Engineer: The site on this Metallosphaera metallopeptidase mixes aromatic and aliphatic side chains with acids, bases and histidines, spread over helices and loops. How does a nanobody cover the greasy parts while satisfying the charges beside them?

Target sequence: MKFSLADDVRNIASMINNKLQMGVDLDKVVFIRSYGSKTKAYARTFSLPSQWRYVLETNTLYIVEVISERYDSLSCQDKAYVLTHELMHIPSNMSGGLRNHSYSGFSKLKHLLRKLEIPKEC

Starting nanobody: QVQLVETGGGLVQTGGSLRLSCKASGRSFSSYAMGWFRQAPGKERDFVAKINKGDGTTTYADSVKGRFTISRDNASNMVYLLMNNLKPEDTAVYYCAASQFNVIDDDYDDAVDYWGQGTQVTVSS

This is the structural model for those sequences.
């Protein structure tokens, strides 16, 4: 499995975060792409444990990973859905925890996405 | 504005085959991704298969890959699930689903806009 920084993903996520006012501090989030993953997921969100943040001397709280084999061929509309879903896992207070799918924001994703103007190219 | 009605469920022996049908009413059927989910008693609803809008790309859960085939007919507003080599573990209520997004699966079932009422499939040993 190989990884790369995903600046294209970060750019879309930044637009979503700003337009939907989700309140995520993206300076504490790293966006990566994986290749050769066997997972069926389009994307995953990880919190970085405080012990690792201490040892690595990093401000990073979260990693958002997109799975190249599943994500890269998506339409811009589908990419926006996936990334909004992954950002929804990140609490706006940047607590280092993750919201689970019982959080009411997940049921509102489609409504929120209607407010976005998705560019044809992303 | 879309209604989904499943048919074709029933009782079948292990190793048998069954074809489920889902009729969609309403406009713009071709603008929806379509899928099948199933729910066994006492369990959460699980993803089975989907077929994308546009290019018609199919995706299957690992538990059914190689045995089940999803297809769609946009002219008749129909979605099909051909189930071969059925096992007792396939026993469940099967639901047809429609979404404006191609990303419906276990993680993104909140993307589903419309659900059918379900059809029972029972596989006897």
């Amino acid at each position: 499995m190989k990884f790369s920084l995903a600046d294209d993903v970060r750019n879309i996520a930044s637009m979503i975060n700003n337009k939907l006012q989700m309140g995520v501090d993206l300076d504490k989030v790293v966006f990566i792409r994986s290749y050769g993953s066997k997972t069926k997921a389009y994307a995953r969100t990880f919190s970085l444990p405080s012990q690792w943040r201490y040892v690595l001397e990093t401000n990073t709280l979260y990693i958002v990973e997109v799975i190249s084999e599943r994500y890269d061929s998506l339409s811009c509309q589908d990419k926006a859905y996936v990334l909004t879903h992954e950002l929804m896992h990140i609490p706006s207070n940047m607590s280092g925890g993750l919201r689970n799918h019982s959080y009411s924001g997940f049921s509102k994703l489609k409504h929120l996405l209607r407010k976005l103007e998705i560019p044809k190219e992303c | 504005q879309v209604q989904l009605v499943e048919t074709g469920g029933g009782l079948v022996q292990t190793g048998g085959s069954l074809r489920l049908s889902c009729k969609a009413s309403g406009r713009s059927f071709s603008s929806y991704a379509m899928g099948w989910f199933r729910q066994a008693p006492g369990k959460e609803r699980d993803f089975v298969a989907k077929i994308n809008k546009g290019d018609g790309t199919t995706t299957y859960a690992d538990s059914v890959k190689g045995r089940f085939t999803i297809s769609r007919d946009n002219a008749s507003n129909m979605v099909y699930l051909l189930m071969n080599n059925l096992k007792p573990e396939d026993t469940a209520v099967y639901y047809c689903a429609a979404s404006q997004f191609n990303v419906i699966d276990d993680d993104y079932d909140d993307a589903v806009d419309y659900w059918g009422q379900g059809t029972q499939v029972t596989v006897s040993s």

Analyst: Every structure and binding effect discussed here is computed, not measured. Numbering runs sequentially along each chain, not by an antibody scheme. The binder starts out relying mostly on CDR3: F101, V103, Y108 and A111 surround target Y81, while D105 and D113 form salt bridges with target R70 and K110. Each variant is compared with the parent sequence, meaning the best design so far.

Engineer: Evaluate V103Y with D110E, both in CDR3: better binder, worse binder, or equivalent?

Analyst: Much worse, by prediction. In the parent, V103 nestles among target Y42, L74, D78, Y81 and V82, and D110 hydrogen-bonds to Y81. The variant has no reliable docked structure. Tyrosine may overfill the valine's space, or the longer acid may misplace its carboxylate.

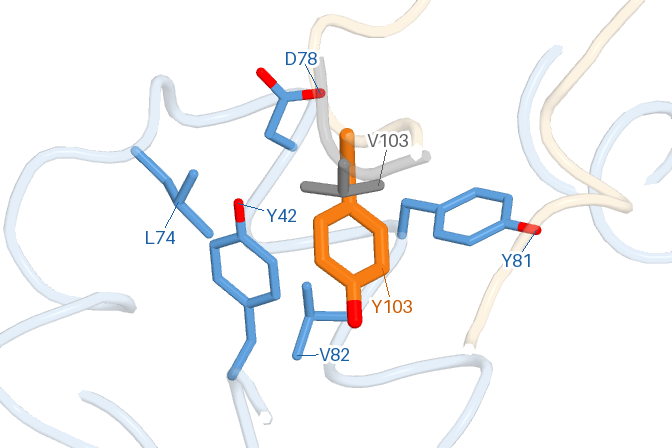
V103Y among target Y42, L74, D78, Y81 and V82, with the old side chain gray, the new one orange and target residues blue. Each close-up shows one of several predicted models, with close polar atoms joined by dashes; the discussion ignores those that don't recur across predictions.

Engineer: Does A111E, in CDR3, leave binding intact?

Analyst: No, it is predicted to impair binding severely. A111 rests against target Y81 and hydrogen-bonds to it through the backbone. With glutamate, the complex cannot be placed with confidence. Pressing a charge against an aromatic ring probably costs too much in lost hydration.

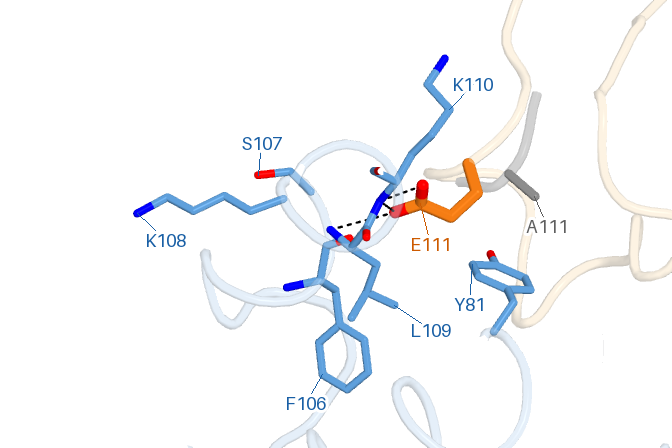
A111E beside target Y81, F106 and K110.

Engineer: Would K50F in CDR2, with Q100E and F101L in CDR3, be expected to raise or lower binding?

Analyst: Most likely lower it sharply. F50 cannot make the lysine's hydrogen bond to target Y42. E100 only grazes K110 and R114, where glutamine grazed Q77. L101 keeps the phenylalanine's neighbors and adds D78. Binder D110 and V112 lose their backbone bonds to target K110, although A111 gains one. No single change can be blamed.

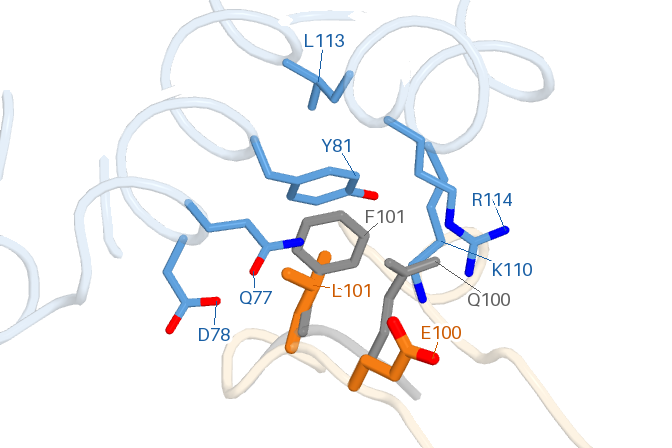
F101L and Q100E near target Q77, Y81, K110 and R114.

Engineer: Is the CDR3 combination F101T, D110L and V112Q better, worse or equivalent?

Analyst: Far worse in the prediction, with no dependable binding mode. Threonine gives up the ring lying against target Q77, Y81 and K110, and leucine cannot make the D110 side-chain bond to Y81. Glutamine might also disturb the V112 backbone bond to K110. Any of these could contribute.

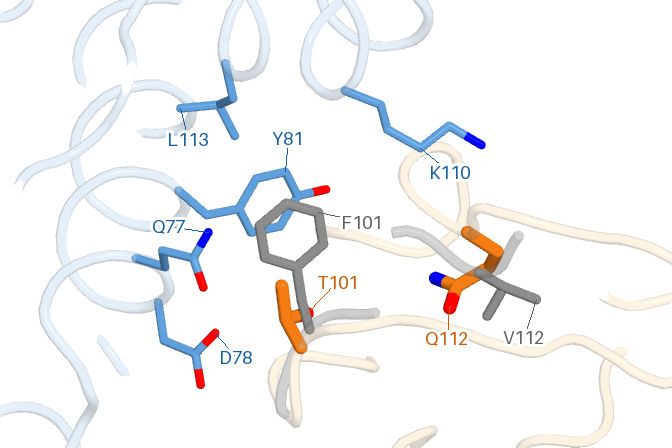
F101T and V112Q near target Q77, Y81 and K110.

Engineer: Does binding survive S31D in CDR1 together with F101Y?

Analyst: Yes, and it is predicted to improve, so this becomes the parent sequence. Position 31 has no lasting target contact before or after. Y101 lies against Q77, Y81 and K110, as phenylalanine does. A ring with a polar tip plausibly suits that partly polar patch, but the contacts neither explain the gain nor assign it to one change.

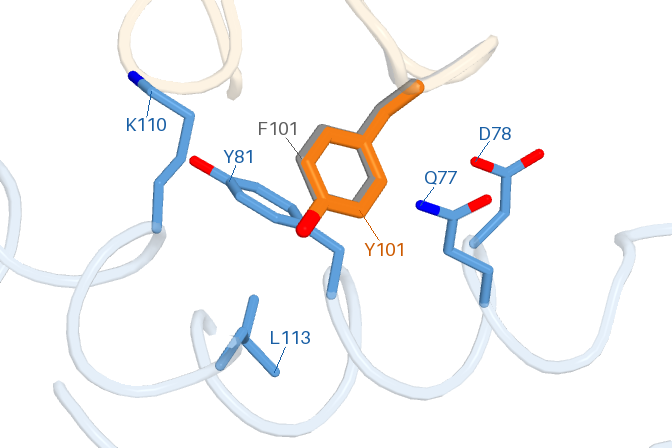
F101Y beside target Q77, Y81 and K110.

Engineer: Relative to this parent, should A111W raise or lower binding?

Analyst: It is expected to lower it greatly. Tryptophan reaches beyond target Y81 to T84, H85, M88, F106 and K110, and bonds to the F106 backbone. However, binder K50 loses its bond to Y42, Y101 leaves K110, and Q100 trades Q77 for R114. The bulky ring seems to gain local contact by displacing the rest of the interface.

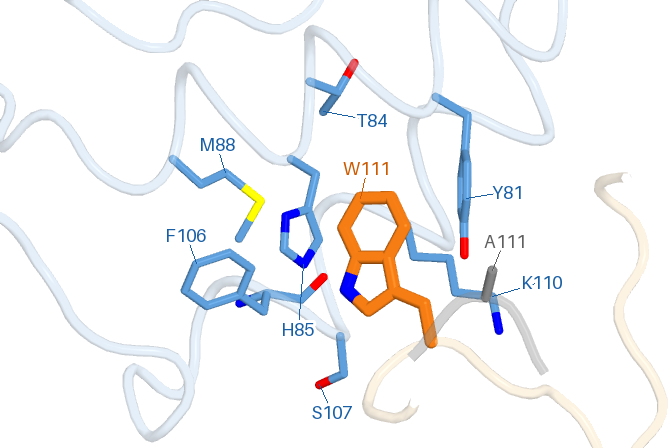
A111W among target Y81, T84, H85, M88, F106 and K110.

Engineer: Evaluate K53S in CDR2 with Y101R and A111Y.

Analyst: A much worse binder, as modelled, and its placement is unresolved. K53 only brushes target Q77 in the parent, whereas Y101 and A111 both lie against Y81. Tyrosine at 111 may crowd the site as tryptophan seems to, but this variant cannot isolate that.

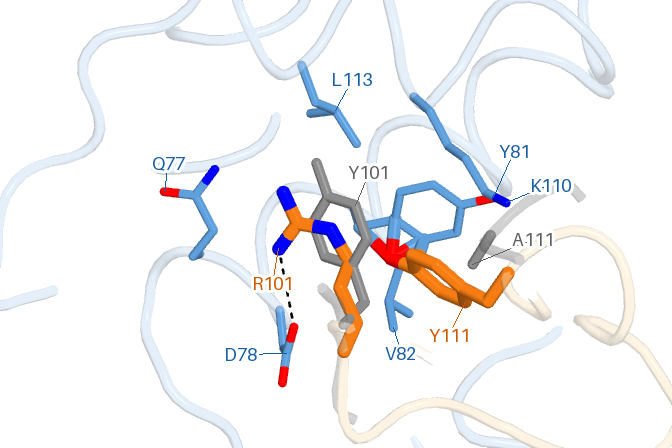
Y101R and A111Y around target Q77, Y81 and K110.

Engineer: Does Y101R alone leave binding intact?

Analyst: No, predicted binding falls steeply. Arginine still touches target Y81 and bonds to the Q77 backbone, but the tyrosine's packing against Q77 and K110 disappears, as does the bond from binder Q100 to Q77. A flexible cation is probably a poor replacement for a flat ring beside a target lysine.

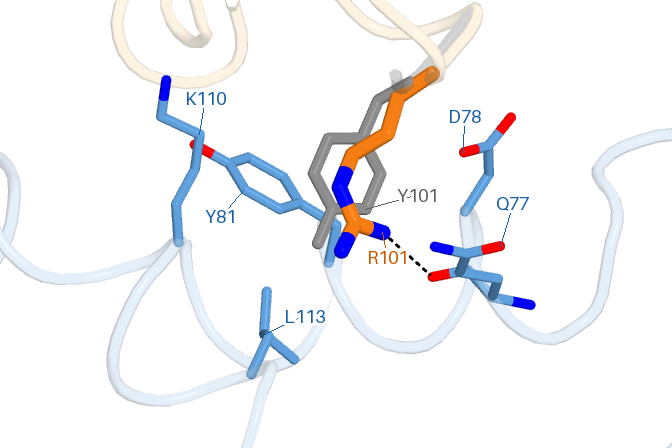
Y101R near target Q77, Y81 and K110.

Engineer: Would Y108E, in CDR3, be expected to raise or lower binding?

Analyst: Raise it, most likely, and it joins the parent sequence. Y108 contacts target Y42, Y81, V82 and H85 and bonds to E86. Glutamate instead hydrogen-bonds to H85 and H101, while binder D105 and D106 settle against Y42. Histidines are good partners for a carboxylate, so the loop appears to find an alternative, polar fit.

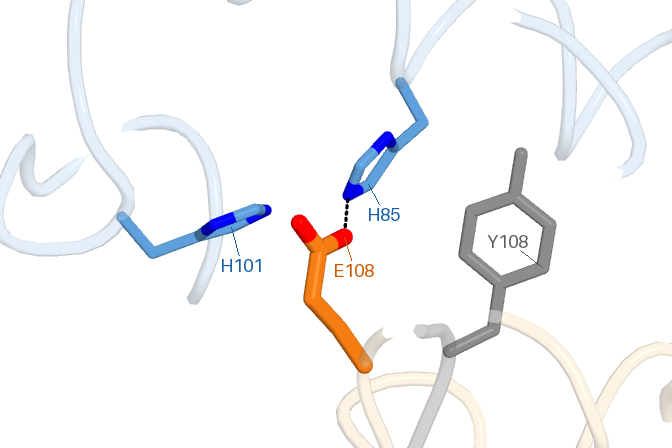
Y108E with target H85 and H101, the old binder overlaid on the new pose.

Engineer: How do K50G, D105T and A111I compare: better, worse or equivalent?

Analyst: Predicted to be far worse, without a trustworthy complex. Glycine removes the K50 bond to target Y42. Threonine cannot keep the D105 salt bridge with R70, and isoleucine adds bulk against Y81. Losing anchors may be enough, so this says little about isoleucine itself.

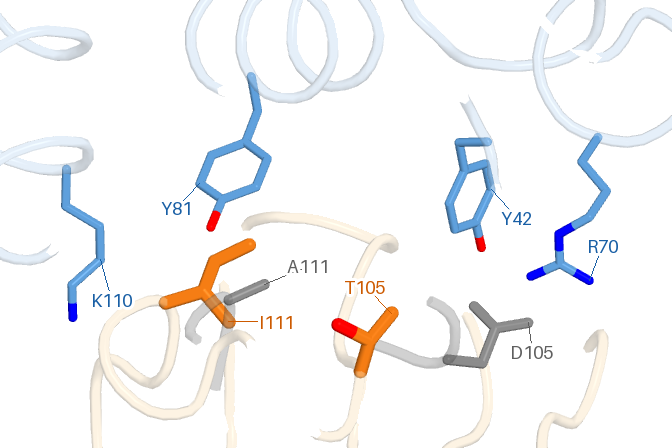
D105T and A111I near target Y42, R70, Y81 and K110.

Engineer: Is binding preserved with E108Q and A111W?

Analyst: No, the model gives a large loss. Q108 abandons the bonds to target H85 and H101 and lies against A41. W111 touches Y81 and H85 but lacks the alanine's backbone bonds. Binder D110 loses its bonds to Y81 and H85, and D109 approaches the similarly charged target E86. Tryptophan's earlier result makes it a suspect, though glutamine may contribute.

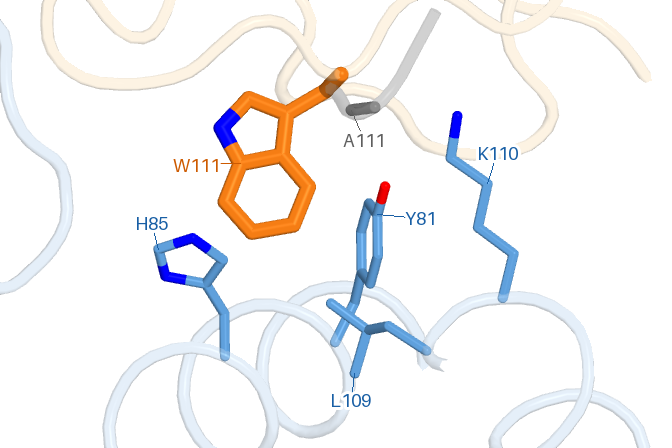
A111W near target Y81, H85 and K110.

Engineer: Which way should E108F, A111S and D113L, all in CDR3, move binding?

Analyst: Far down, most likely. F108 exchanges the histidine hydrogen bonds for contact with target Y42, Y81, V82 and H85, and binder D105 loses Y42. S111 keeps the backbone bond to Y81 but not to K110. L113 touches K110 without the aspartate's salt bridge. The added nonpolar contact apparently cannot repay the lost polar pairings.

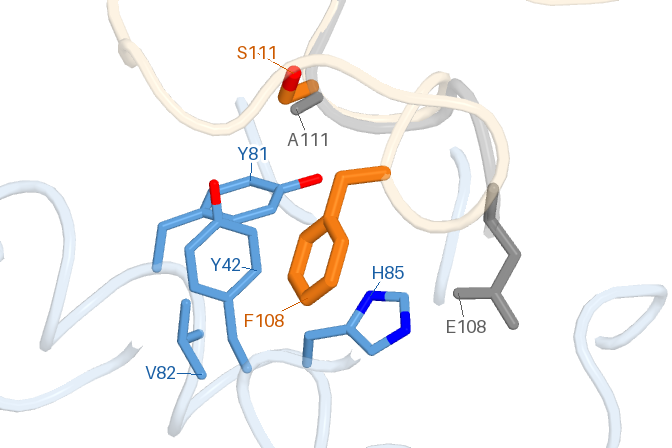
E108F and A111S near target Y42, Y81, V82 and H85, the old binder overlaid on the new pose.

Engineer: Evaluate Y101M, D106N and A111V, again in CDR3.

Analyst: A far weaker binder, by prediction. M101 picks up target D78 but loses K110. N106 stays against Y42, like the aspartate. V111 touches Y81 without the alanine's backbone bonds, and binder V103 loses V82. Removing the ring at 101 is a plausible cause, although the changes are confounded.

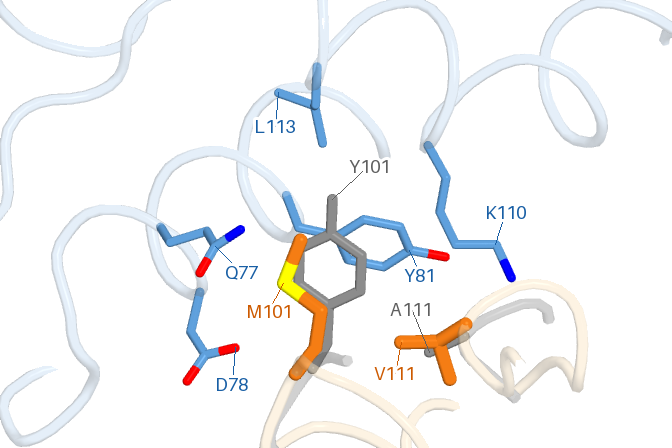
Y101M and A111V around target Q77, D78, Y81 and K110.

Engineer: Does D107S, in CDR3, leave binding intact?

Analyst: Yes, predicted binding is essentially untouched, and the parent sequence stays. D107 merely skims target K40 and A41, and serine makes no persistent contact. This acid seems dispensable.

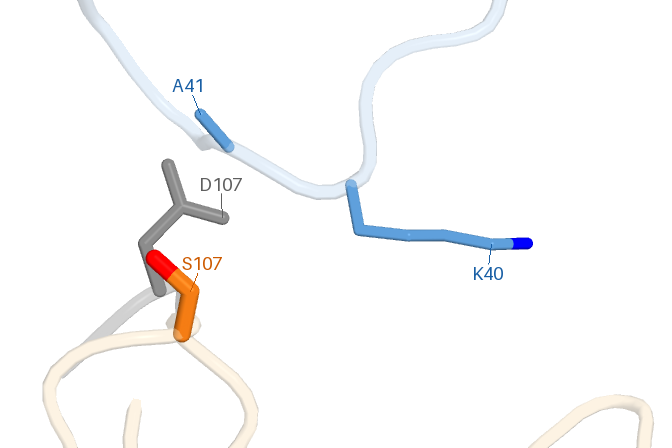
D107S near target K40 and A41.

Engineer: Would D107S, E108Y and A111V together be expected to raise or lower binding?

Analyst: Raise it, most likely, and all are carried into the parent sequence. The restored Y108 trades the histidine hydrogen bonds for packing against target Y81 and H85, which S107 just brushes. V111 keeps the alanine's contact and backbone bond with Y81. Binder D106 gains a bond to the Y42 backbone, and D110 swaps H85 for the L109 backbone. Serine alone is neutral and valine also appears in a losing variant, so the benefit may depend on the combination.

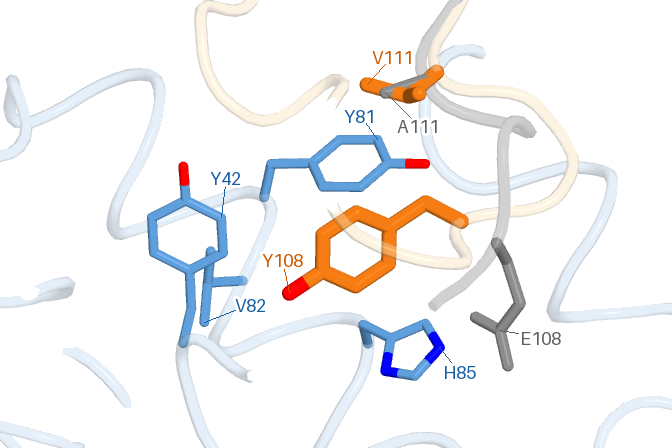
E108Y and A111V near target Y42, Y81, V82 and H85, the old binder overlaid on the new pose.

Engineer: And Y108T: better, worse or equivalent?

Analyst: Much worse, as computed. Threonine keeps target H85 but loses Y81. Binder K53 and Q100 lose their bonds to Q77, and D105 its bond to Y42, despite new backbone bonds elsewhere. Threonine seems too short either to cover the tyrosine's surface or to bridge the histidines as glutamate does.

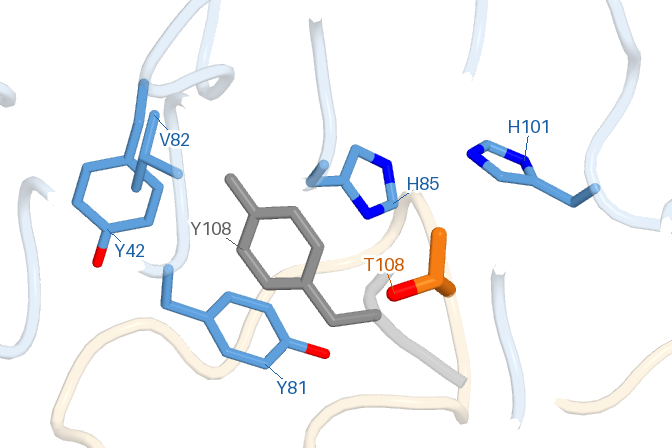
Y108T near target Y81, H85 and H101.

Engineer: Does binding hold with V103K and D106W?

Analyst: No, it is predicted to suffer badly, and no credible pose emerges. Lysine puts a long, charged chain where valine fits among target Y42, L74, D78 and V82. Tryptophan replaces the small acid bonded to the Y42 backbone. Either could disrupt the fit.

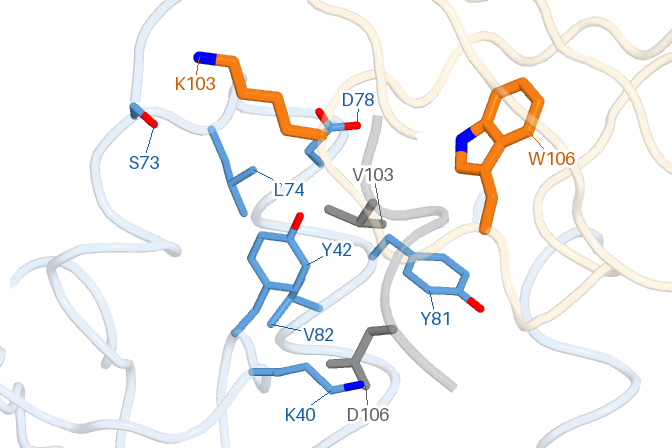
V103K and D106W around target Y42, L74, D78 and V82.

Engineer: Which design is best overall?

Analyst: The one carrying S31D, F101Y, D107S and A111V, with tyrosine back at 108. It is predicted to bind far better than the start, with a confidently modelled interface.

Final nanobody: QVQLVETGGGLVQTGGSLRLSCKASGRSFSDYAMGWFRQAPGKERDFVAKINKGDGTTTYADSVKGRFTISRDNASNMVYLLMNNLKPEDTAVYYCAASQYNVIDDSYDDVVDYWGQGTQVTVSS

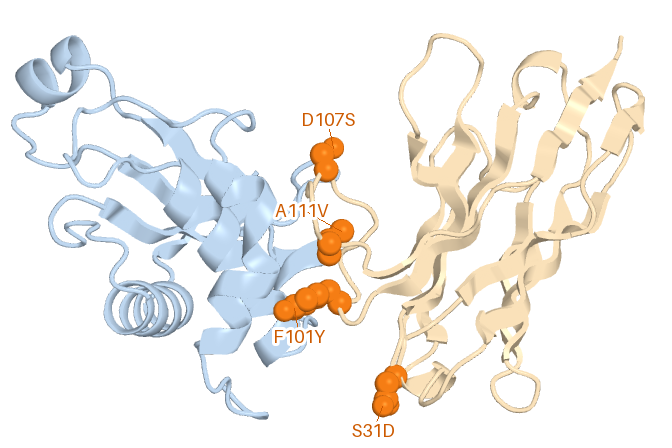
The final complex, with the target pale blue, the binder pale orange and side chains that differ from the start as orange spheres.

Engineer: What does this target want from a binder?

Analyst: The predictions favor a CDR3 fitted closely around target Y81. That means an aromatic ring at binder 101, tyrosine in the best design, and a small nonpolar residue at 111, alanine or, in the right context, valine. Position 108 takes tyrosine against Y81 and H85, or glutamate bonded to H85 and H101. Valine at 103 fills the patch by Y42, L74 and V82, though its replacements appear only alongside other changes.

The favored designs also keep a polar rim: binder D105 paired with target R70, D113 with K110, D110 bonded to Y81, and K50 and D106 engaging Y42. Position 107 looks permissive. The predictions disfavor glutamate or tryptophan at 111, arginine at 101 and threonine at 108. Above all, they discourage extra contact at one position that costs hydrogen bonds and packing across the rest of the interface.